The target is a Pseudomonas type II toxin-antitoxin system RelE/ParE family toxin: MRTIALTEKARSDLLSIHEYYVANAGPKVAAGIILHLLEKLDPLTIFSSMGRPALRPGVRELVFVRYPFLALYRINDQEIQVIRIRHQRNA

The starting antibody Fv, numbered sequentially along each chain: VH: EVQLVESGGGLVQPGGSLRLSCAASGFTLSDYIMHWVRQAPGKGLEWVASILSFFSLTSYADSVKGRFTISADTSKNTAYLQMNSLRAEDTAVYYCARNVNDSEIIINLRAMGYWGQGTLVTVSS VL: DIQMTQSPSSLSASVGDRVTITCRASQSIYNNYLAWYQQKPGKAPKLLIYSASTLQSGVPSRFSGSRSGTDFTLTISSLQPEDFATYYCQQAYSLLPYTFGQGTKVELK

Predicted complex (target, then binder):
Amino acid sequence: MRTIALTEKARSDLLSIHEYYVANAGPKVAAGIILHLLEKLDPLTIFSSMGRPALRPGVRELVFVRYPFLALYRINDQEIQVIRIRHQRNA
Amino acid sequence: EVQLVESGGGLVQPGGSLRLSCAASGFTLSDYIMHWVRQAPGKGLEWVASILSFFSLTSYADSVKGRFTISADTSKNTAYLQMNSLRAEDTAVYYCARNVNDSEIIINLRAMGYWGQGTLVTVSS
Amino acid sequence: DIQMTQSPSSLSASVGDRVTITCRASQSIYNNYLAWYQQKPGKAPKLLIYSASTLQSGVPSRFSGSRSGTDFTLTISSLQPEDFATYYCQQAYSLLPYTFGQGTKVELK
Repeated sequence: MRTIALTEKARSDLLSIHEYYVANAGPKVAAGIILHLLEKLDPLTIFSSMGRPALRPGVRELVFVRYPFLALYRINDQEIQVIRIRHQRNA
Repeated sequence: EVQLVESGGGLVQPGGSLRLSCAASGFTLSDYIMHWVRQAPGKGLEWVASILSFFSLTSYADSVKGRFTISADTSKNTAYLQMNSLRAEDTAVYYCARNVNDSEIIINLRAMGYWGQGTLVTVSS
Repeated sequence: DIQMTQSPSSLSASVGDRVTITCRASQSIYNNYLAWYQQKPGKAPKLLIYSASTLQSGVPSRFSGSRSGTDFTLTISSLQPEDFATYYCQQAYSLLPYTFGQGTKVELK
């Protein structure tokens, strides 16, 4: 079973999302959103190709249903590497 | 080498307060999920609280919500459990623990691979 | 909430016996985030198995974990004298919260 590793960029993206929701919805709601996003990465350990191909070769994207974000990730033999967590409409 | 050392246990009266410390060495505490797990005399293990301080995420068992607060001081590489409004049923050995993962922020390795030796808290009149 | 029902609560066995301990989840879960711990009196728990079947580093190969549906099993293929202890399962199918089984005491017959 692969592990899920967050790059520095992905961790920074999550911190920015957390800070946004602390300011706009309070710390309890913000924590709940971050926990939700982290938990929704979990199925990638079993269904690594469940995301769709991204524009860059070798990169896939997992679209979150409940919040308007997506995760950009790569797959290797040992891990799912989450590269970015981005707002869906920042294309 | 990963080490966890609990301290701050002792005898306290019902309604009192106590602060436990978990001094961590061999890793950067903020990159990992830290836990407090307790065991009443002759009883099984009970999860109490967890923290992932990098994202300011905390969670508590229903039995301690509103009374206990988990926190971390990254400059001291130490996690804490502030226990308020203590009850007799809080009497237990309190362990701190860390997730088993060998690298930073791997969220799917959720087993508690490293444990301290425990500190005894006795709540009694 | 997912409850974990551990069975048996205790068992007696001889050195060399094959021992099986089961932890049952109260509902079907899609992942394998279940761990097994060994605890001896006066000591902290020690991780044996994580992710249902992955052996922790330094744990003897006589320990194994498996899953069938909602049933998770710890097996000791040939019980050794140092294996008399209490065993706990722990589910972590969500990142939070965590739940331990009630424990199984393995005693010398």

All structures and binding effects reported here were computed; none were measured.

## Step 1

Next to the starting design, the first incumbent, VH N108D and VL N31G/S51L/S94N gave far worse predicted binding. No reliable pose emerged. VH N108, in CDR-H3, had hydrogen-bonded to the backbone of target R2 and I4, whereas the VL residues were peripheral. Aspartate lacks the amide's donor group, a plausible but unisolated cause.

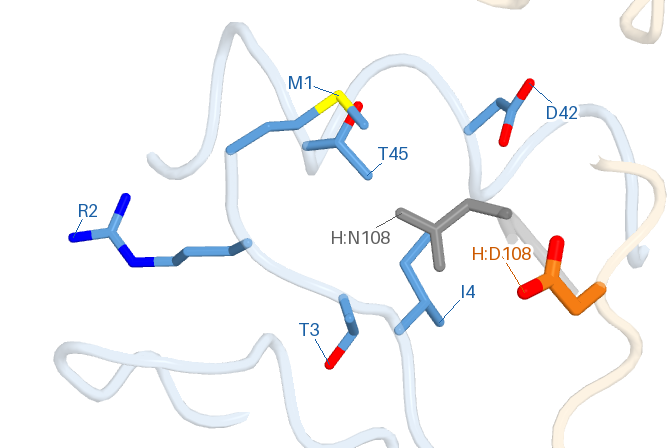
VH N108D overlaid on the earlier pose near target R2, I4 and D42, with the old side chain gray, the new orange and target residues blue. These views use one predicted model apiece and draw its polar contacts as dashes; the description keeps to bonds found in a majority of the models.

## Step 2

The binder with VH I107W and VL L95Y was expected to bind far less avidly than the incumbent. It could not be placed confidently. Both original side chains had rested on target L38, with VL L95 also reaching target L35 and E39. Two bulky aromatics may have crowded this helix.

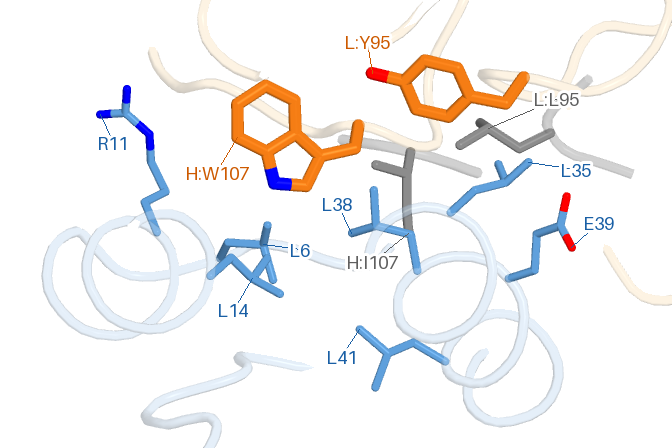
VH I107W and VL L95Y with target L35, L38 and E39.

## Step 3

For VH I105V and VL Y33A, predicted affinity was far lower than the incumbent's. The pose became uncertain. VH I105 had leaned on target R11, while VL Y33 had touched target M1 and hydrogen-bonded to D42. Both replacements were smaller, and alanine could not supply that bond.

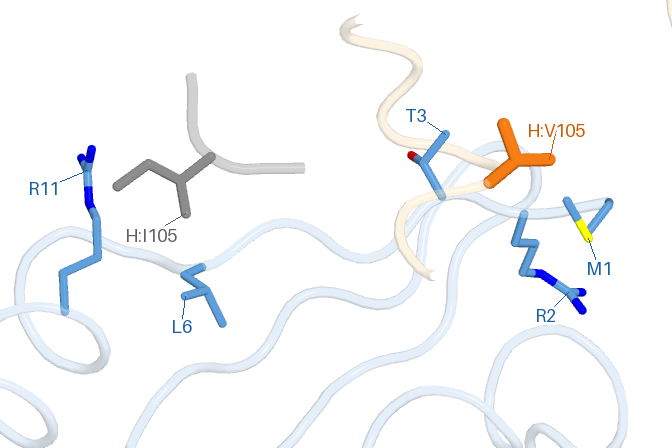
VH I105V overlaid on the earlier pose near target L6 and R11.

## Step 4

With VH I105F and VL A52V, modelled affinity was raised, and both were carried forward. VH F105 still lay against target R11, where a ring can stack with arginine, and gained a main-chain hydrogen bond to target L6. VH I107 formed another to target I4, suggesting that CDR-H3 now paired with the target's strand. VL 52 made no lasting contact, making the phenylalanine the likelier contributor.

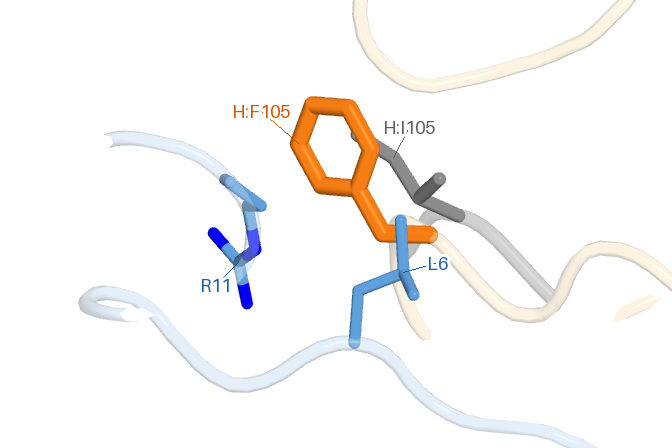
VH I105F with target L6 and R11.

## Step 5

The computed verdict on VH F55Q/E104D was greatly reduced binding. No dependable complex was obtained. VH F55, in CDR-H2, had covered target L6, L14, L15, I34 and L38, while VH E104 only grazed target R11. Putting a polar amide on that hydrophobic patch was probably the costlier change.

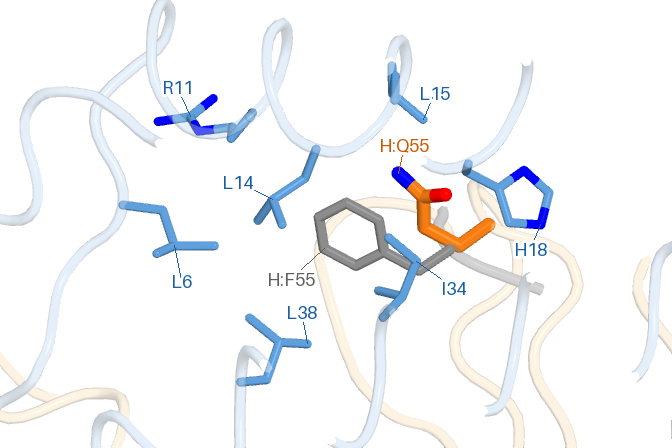
VH F55Q overlaid on the earlier pose near target L14, L15, I34 and L38.

## Step 6

Next to the incumbent, VH S53T/F55L/I106T with VL P97T bound better in the model, and all four were kept. VH L55 stayed on target L14 and L15 but traded L6, I34 and L38 for H18. VH 106 shifted from target T3 to I4 and A5; the other two sites made no steady contact. VH D31 gained a salt bridge to target R11, although VH E104 came near the like-charged target E79. Leucine may have suited the helix better, but no mutation was tested alone.

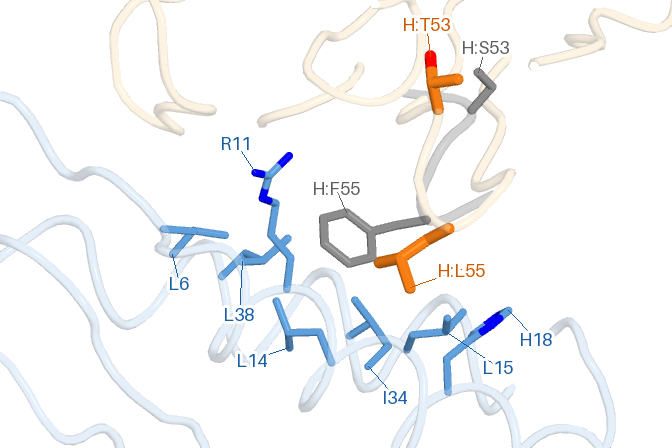
VH F55L/S53T with target L14, L15 and H18.

## Step 7

The binder with VH E104Q/T106D and VL Y33E/L95A was predicted to bind far less avidly than the incumbent. VH Q104 removed one acid near target E79, but VH D106 introduced another. VL E33 lost the tyrosine's hydrogen bond to target D42, unsurprisingly for two carboxylates. VL A95 kept its backbone bond to target E39 but no longer reached L35 or L38.

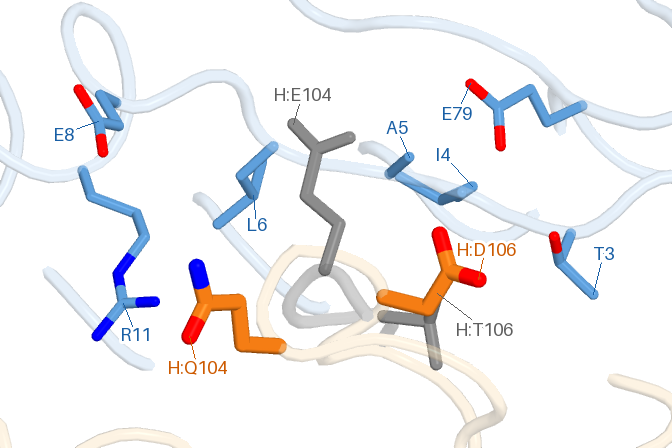
VH T106D/E104Q with target A5, R11 and E79.

## Step 8

For VH L55F and VL Y30S/T97P/Y98F, predicted affinity was lower than the incumbent's. The restored VH F55 touched target L14 and I34, giving up L15 and H18, and VH I107 lost target L6. The VL sites had little or no target contact. This was consistent with a preference for leucine at VH 55, though VL 97 had reverted too.

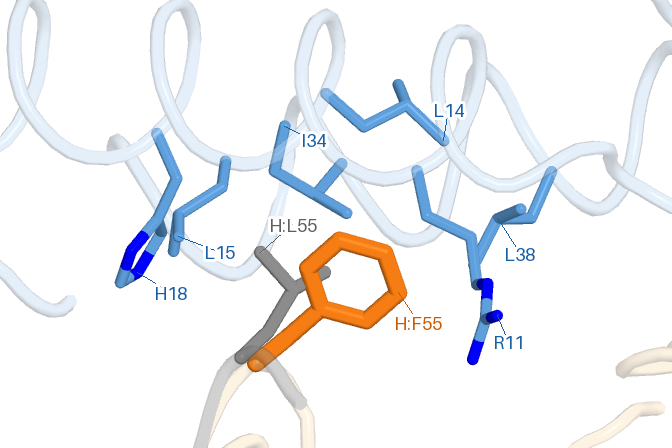
VH L55F with target L14, L15, H18 and I34.

## Step 9

With VH L55R/F105Y, modelled affinity was sharply lowered. The binder had no convincing placement. Arginine put a charge where leucine had met target L14, L15 and H18, and tyrosine added a hydroxyl to the ring beside target L6 and R11. The arginine echoed step 5, but either could have contributed.

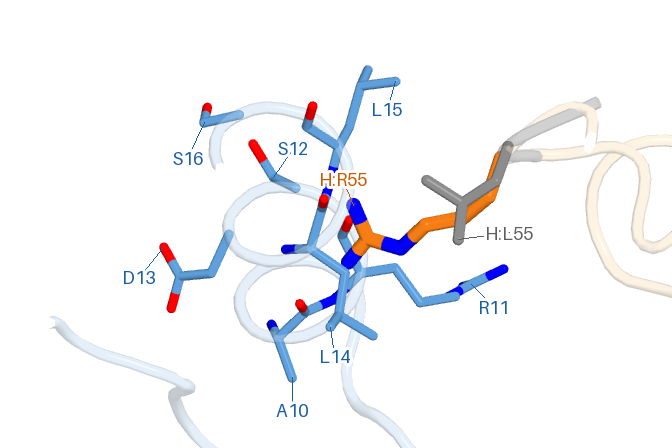
VH L55R overlaid on the earlier pose near target R11, L14 and L15.

## Step 10

The computed verdict on VH L57G/E104V/N108M with VL Y33R was much weaker binding. VH L57 had spanned target H18, A31, I34 and L35; glycine merely brushed A31. VH M108 touched target I4 and L38 without the asparagine's hydrogen bonds, and VH I107 lost its strand pairing. A salt bridge from VL R33 to target D42 and the removal of the acid at VH 104 evidently did not compensate.

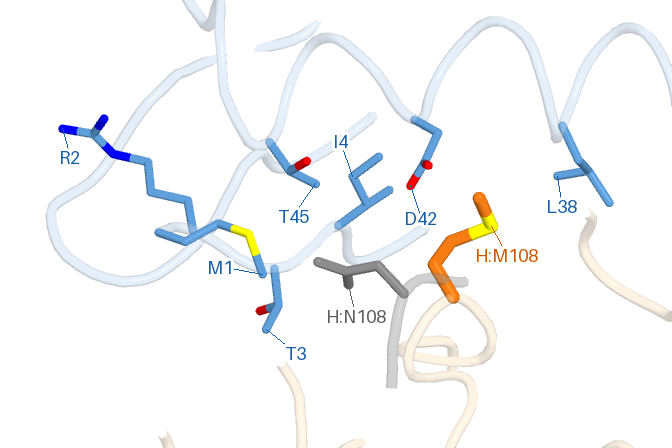
VH N108M with target R2, I4 and L38.

## Step 11

Next to the incumbent, VH D31H/T106D with VL Y30V/S51F was predicted to bind far worse. VH H31 lost the salt bridge to target R11, VH D106 moved from target I4 and A5 to T3, and VH F105 lost its bond to target L6. Neither VL replacement engaged the target. Aspartate at VH 106, shared with step 7, may have unsettled the strand pairing.

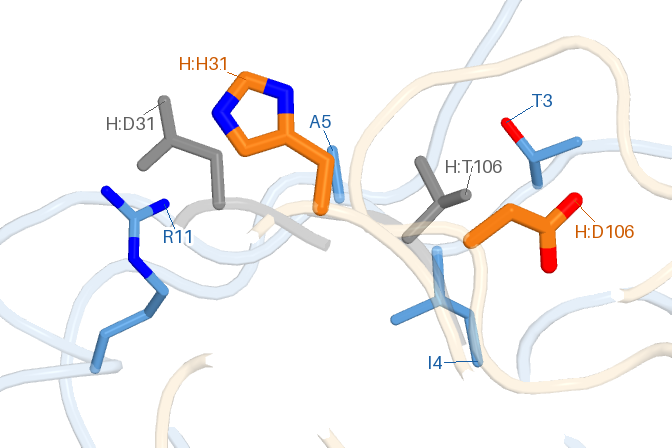
VH T106D/D31H with target T3, I4, A5 and R11.

## Step 12

The binder with VH D31L and VL Y30F was expected to bind far less avidly than the incumbent. Leucine could not form the salt bridge to target R11, and VL F30 lost the tyrosine's faint contact with target D42. CDR-H3 also lost some packing against target I4 and L6. These modest changes did not fully explain so large a drop.

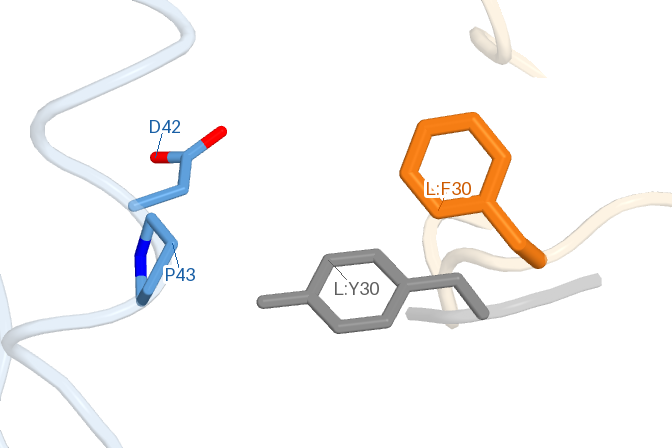
VL Y30F with target D42 and P43.

## Step 13

For VH S30W/N108P, computed affinity was far below the incumbent's. VH W30 only skimmed target R11, as serine had. VH P108, however, lost the bonds to target R2 and I4 and the contacts with T3 and T45. Proline has no hydrogen-bond donor and restricts the backbone, making it the likelier cause.

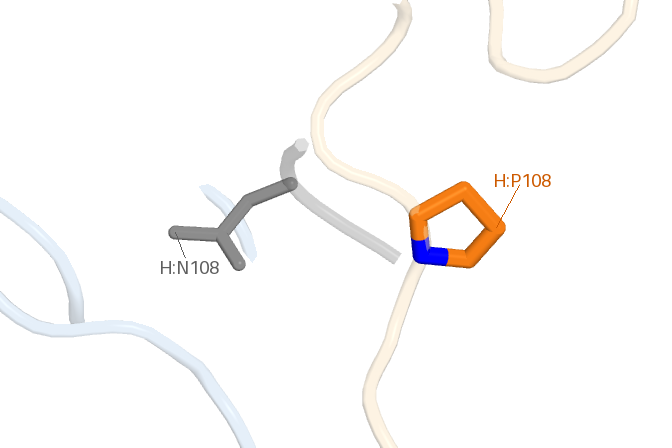
VH N108P, with the old binder overlaid on the new pose and no target residue close enough to draw.

## Step 14

With VH E104P and VL Y93E, predicted affinity was raised, and this variant became the incumbent. Neither new residue held a target contact. Proline removed the acid near target E79 and may have stiffened CDR-H3; charge removal had not rescued steps 7 or 10. VH F54 regained target L15. The salt bridge from VH D31 to target R11 disappeared, so it was apparently dispensable.

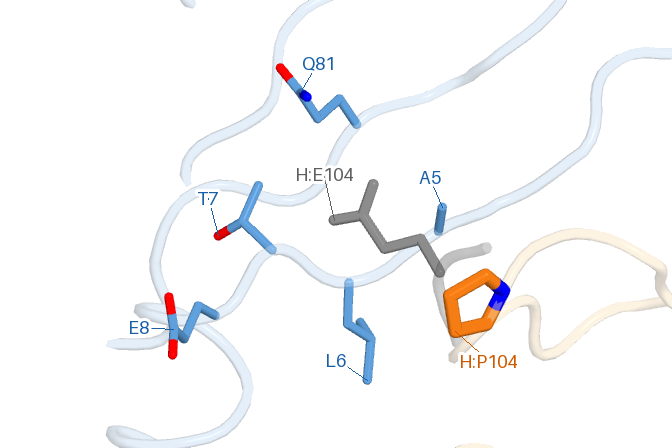
VH E104P with target A5, L6, T7 and E8.

## Step 15

The modelled verdict on VH N108W and VL L95H was greatly reduced binding. VL H95 preserved the contacts with target L38 and E39. VH W108 reached target I4, L6, L38 and L41 and hydrogen-bonded to D42, but gave up the bonds to the target backbone. Broader contact seemingly could not replace that specific geometry.

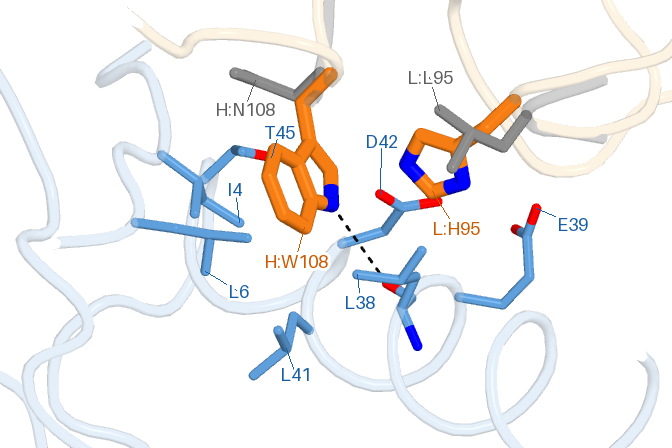
VH N108W and VL L95H with target I4, L38, E39 and D42.

## Step 16

Next to the incumbent, VH L55R/I107V/N108D with VL S94Y gave far worse predicted binding. No trustworthy pose was found. The charges at VH 55 and 108 repeated those of steps 9 and 1, while valine shortened a side chain nestled among target I4, L6, L38 and L41. VL S94 had been marginal, and the effects could not be separated.

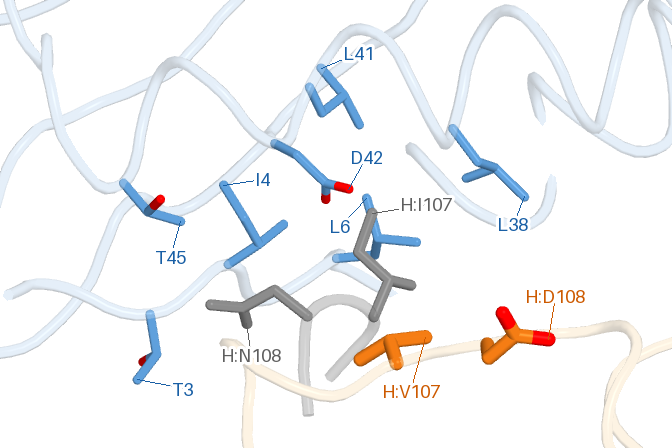
VH I107V/N108D with target I4, L6, L38 and L41.

## Step 17

The binder with VH F105Y/T106I and VL T97P/Y98F was expected to bind far less avidly than the incumbent. VH Y105 added a hydrogen bond to target R11, and VH I106 touched target A5 as well as T3. However, VH R110 lost its salt bridge to target D42, and VH L57 lost target H18. The VL sites remained out of contact, so any effect from them was presumably indirect.

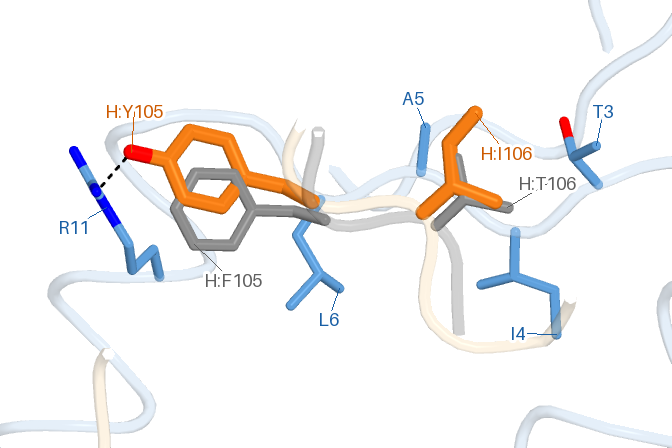
VH F105Y/T106I with target T3, A5, L6 and R11.

## The final design

The best design came from step 14 and carried VH S53T/F55L/E104P/I105F/I106T and VL A52V/Y93E/P97T. It had a confidently modelled interface and far better predicted binding than the start.

Its sequence: VH: EVQLVESGGGLVQPGGSLRLSCAASGFTLSDYIMHWVRQAPGKGLEWVASILTFLSLTSYADSVKGRFTISADTSKNTAYLQMNSLRAEDTAVYYCARNVNDSPFTINLRAMGYWGQGTLVTVSS VL: DIQMTQSPSSLSASVGDRVTITCRASQSIYNNYLAWYQQKPGKAPKLLIYSVSTLQSGVPSRFSGSRSGTDFTLTISSLQPEDFATYYCQQAESLLTYTFGQGTKVELK

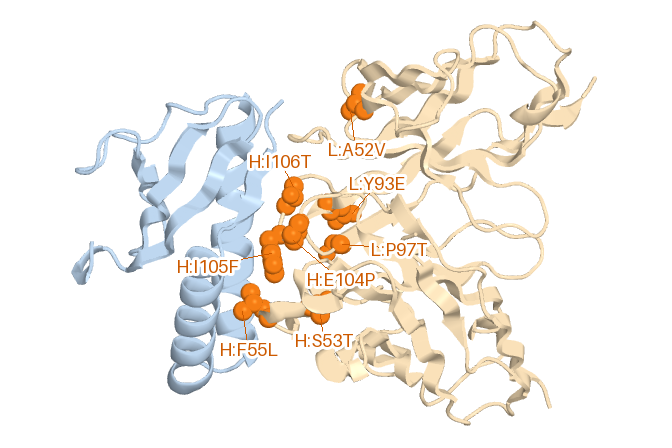
The final complex, with the target pale blue, the binder pale orange and side chains differing from the start as orange spheres.

## What the target wants

The predictions favored a CDR-H3 paired with the target's N-terminal strand. VH F105 and I107 supplied main-chain bonds to target L6 and I4, with the ring against R11 and the isoleucine against L38 and L41. VH N108 bonded to the backbone of target R2 and I4, and every variant replacing it fared far worse.

On the helices, the models favored hydrophobic side chains: VH F54 and L55 over target L14 and L15, VH L57 at A31, I34 and L35, and VL L95 and L96 at L38 and L35. The acidic target E39 and D42 were matched by positive VH R110, with VL Y33 also hydrogen-bonding to D42.

Because mutations always came in groups, the cautions are inferences. The predictions argued against polar or charged residues at VH 55, acids near target E79, tyrosine at VH 105, and truncating VH L57 or VL Y33. Extra bulk or a new polar contact was not favored when established backbone bonds or salt bridges at the core of the interface were lost.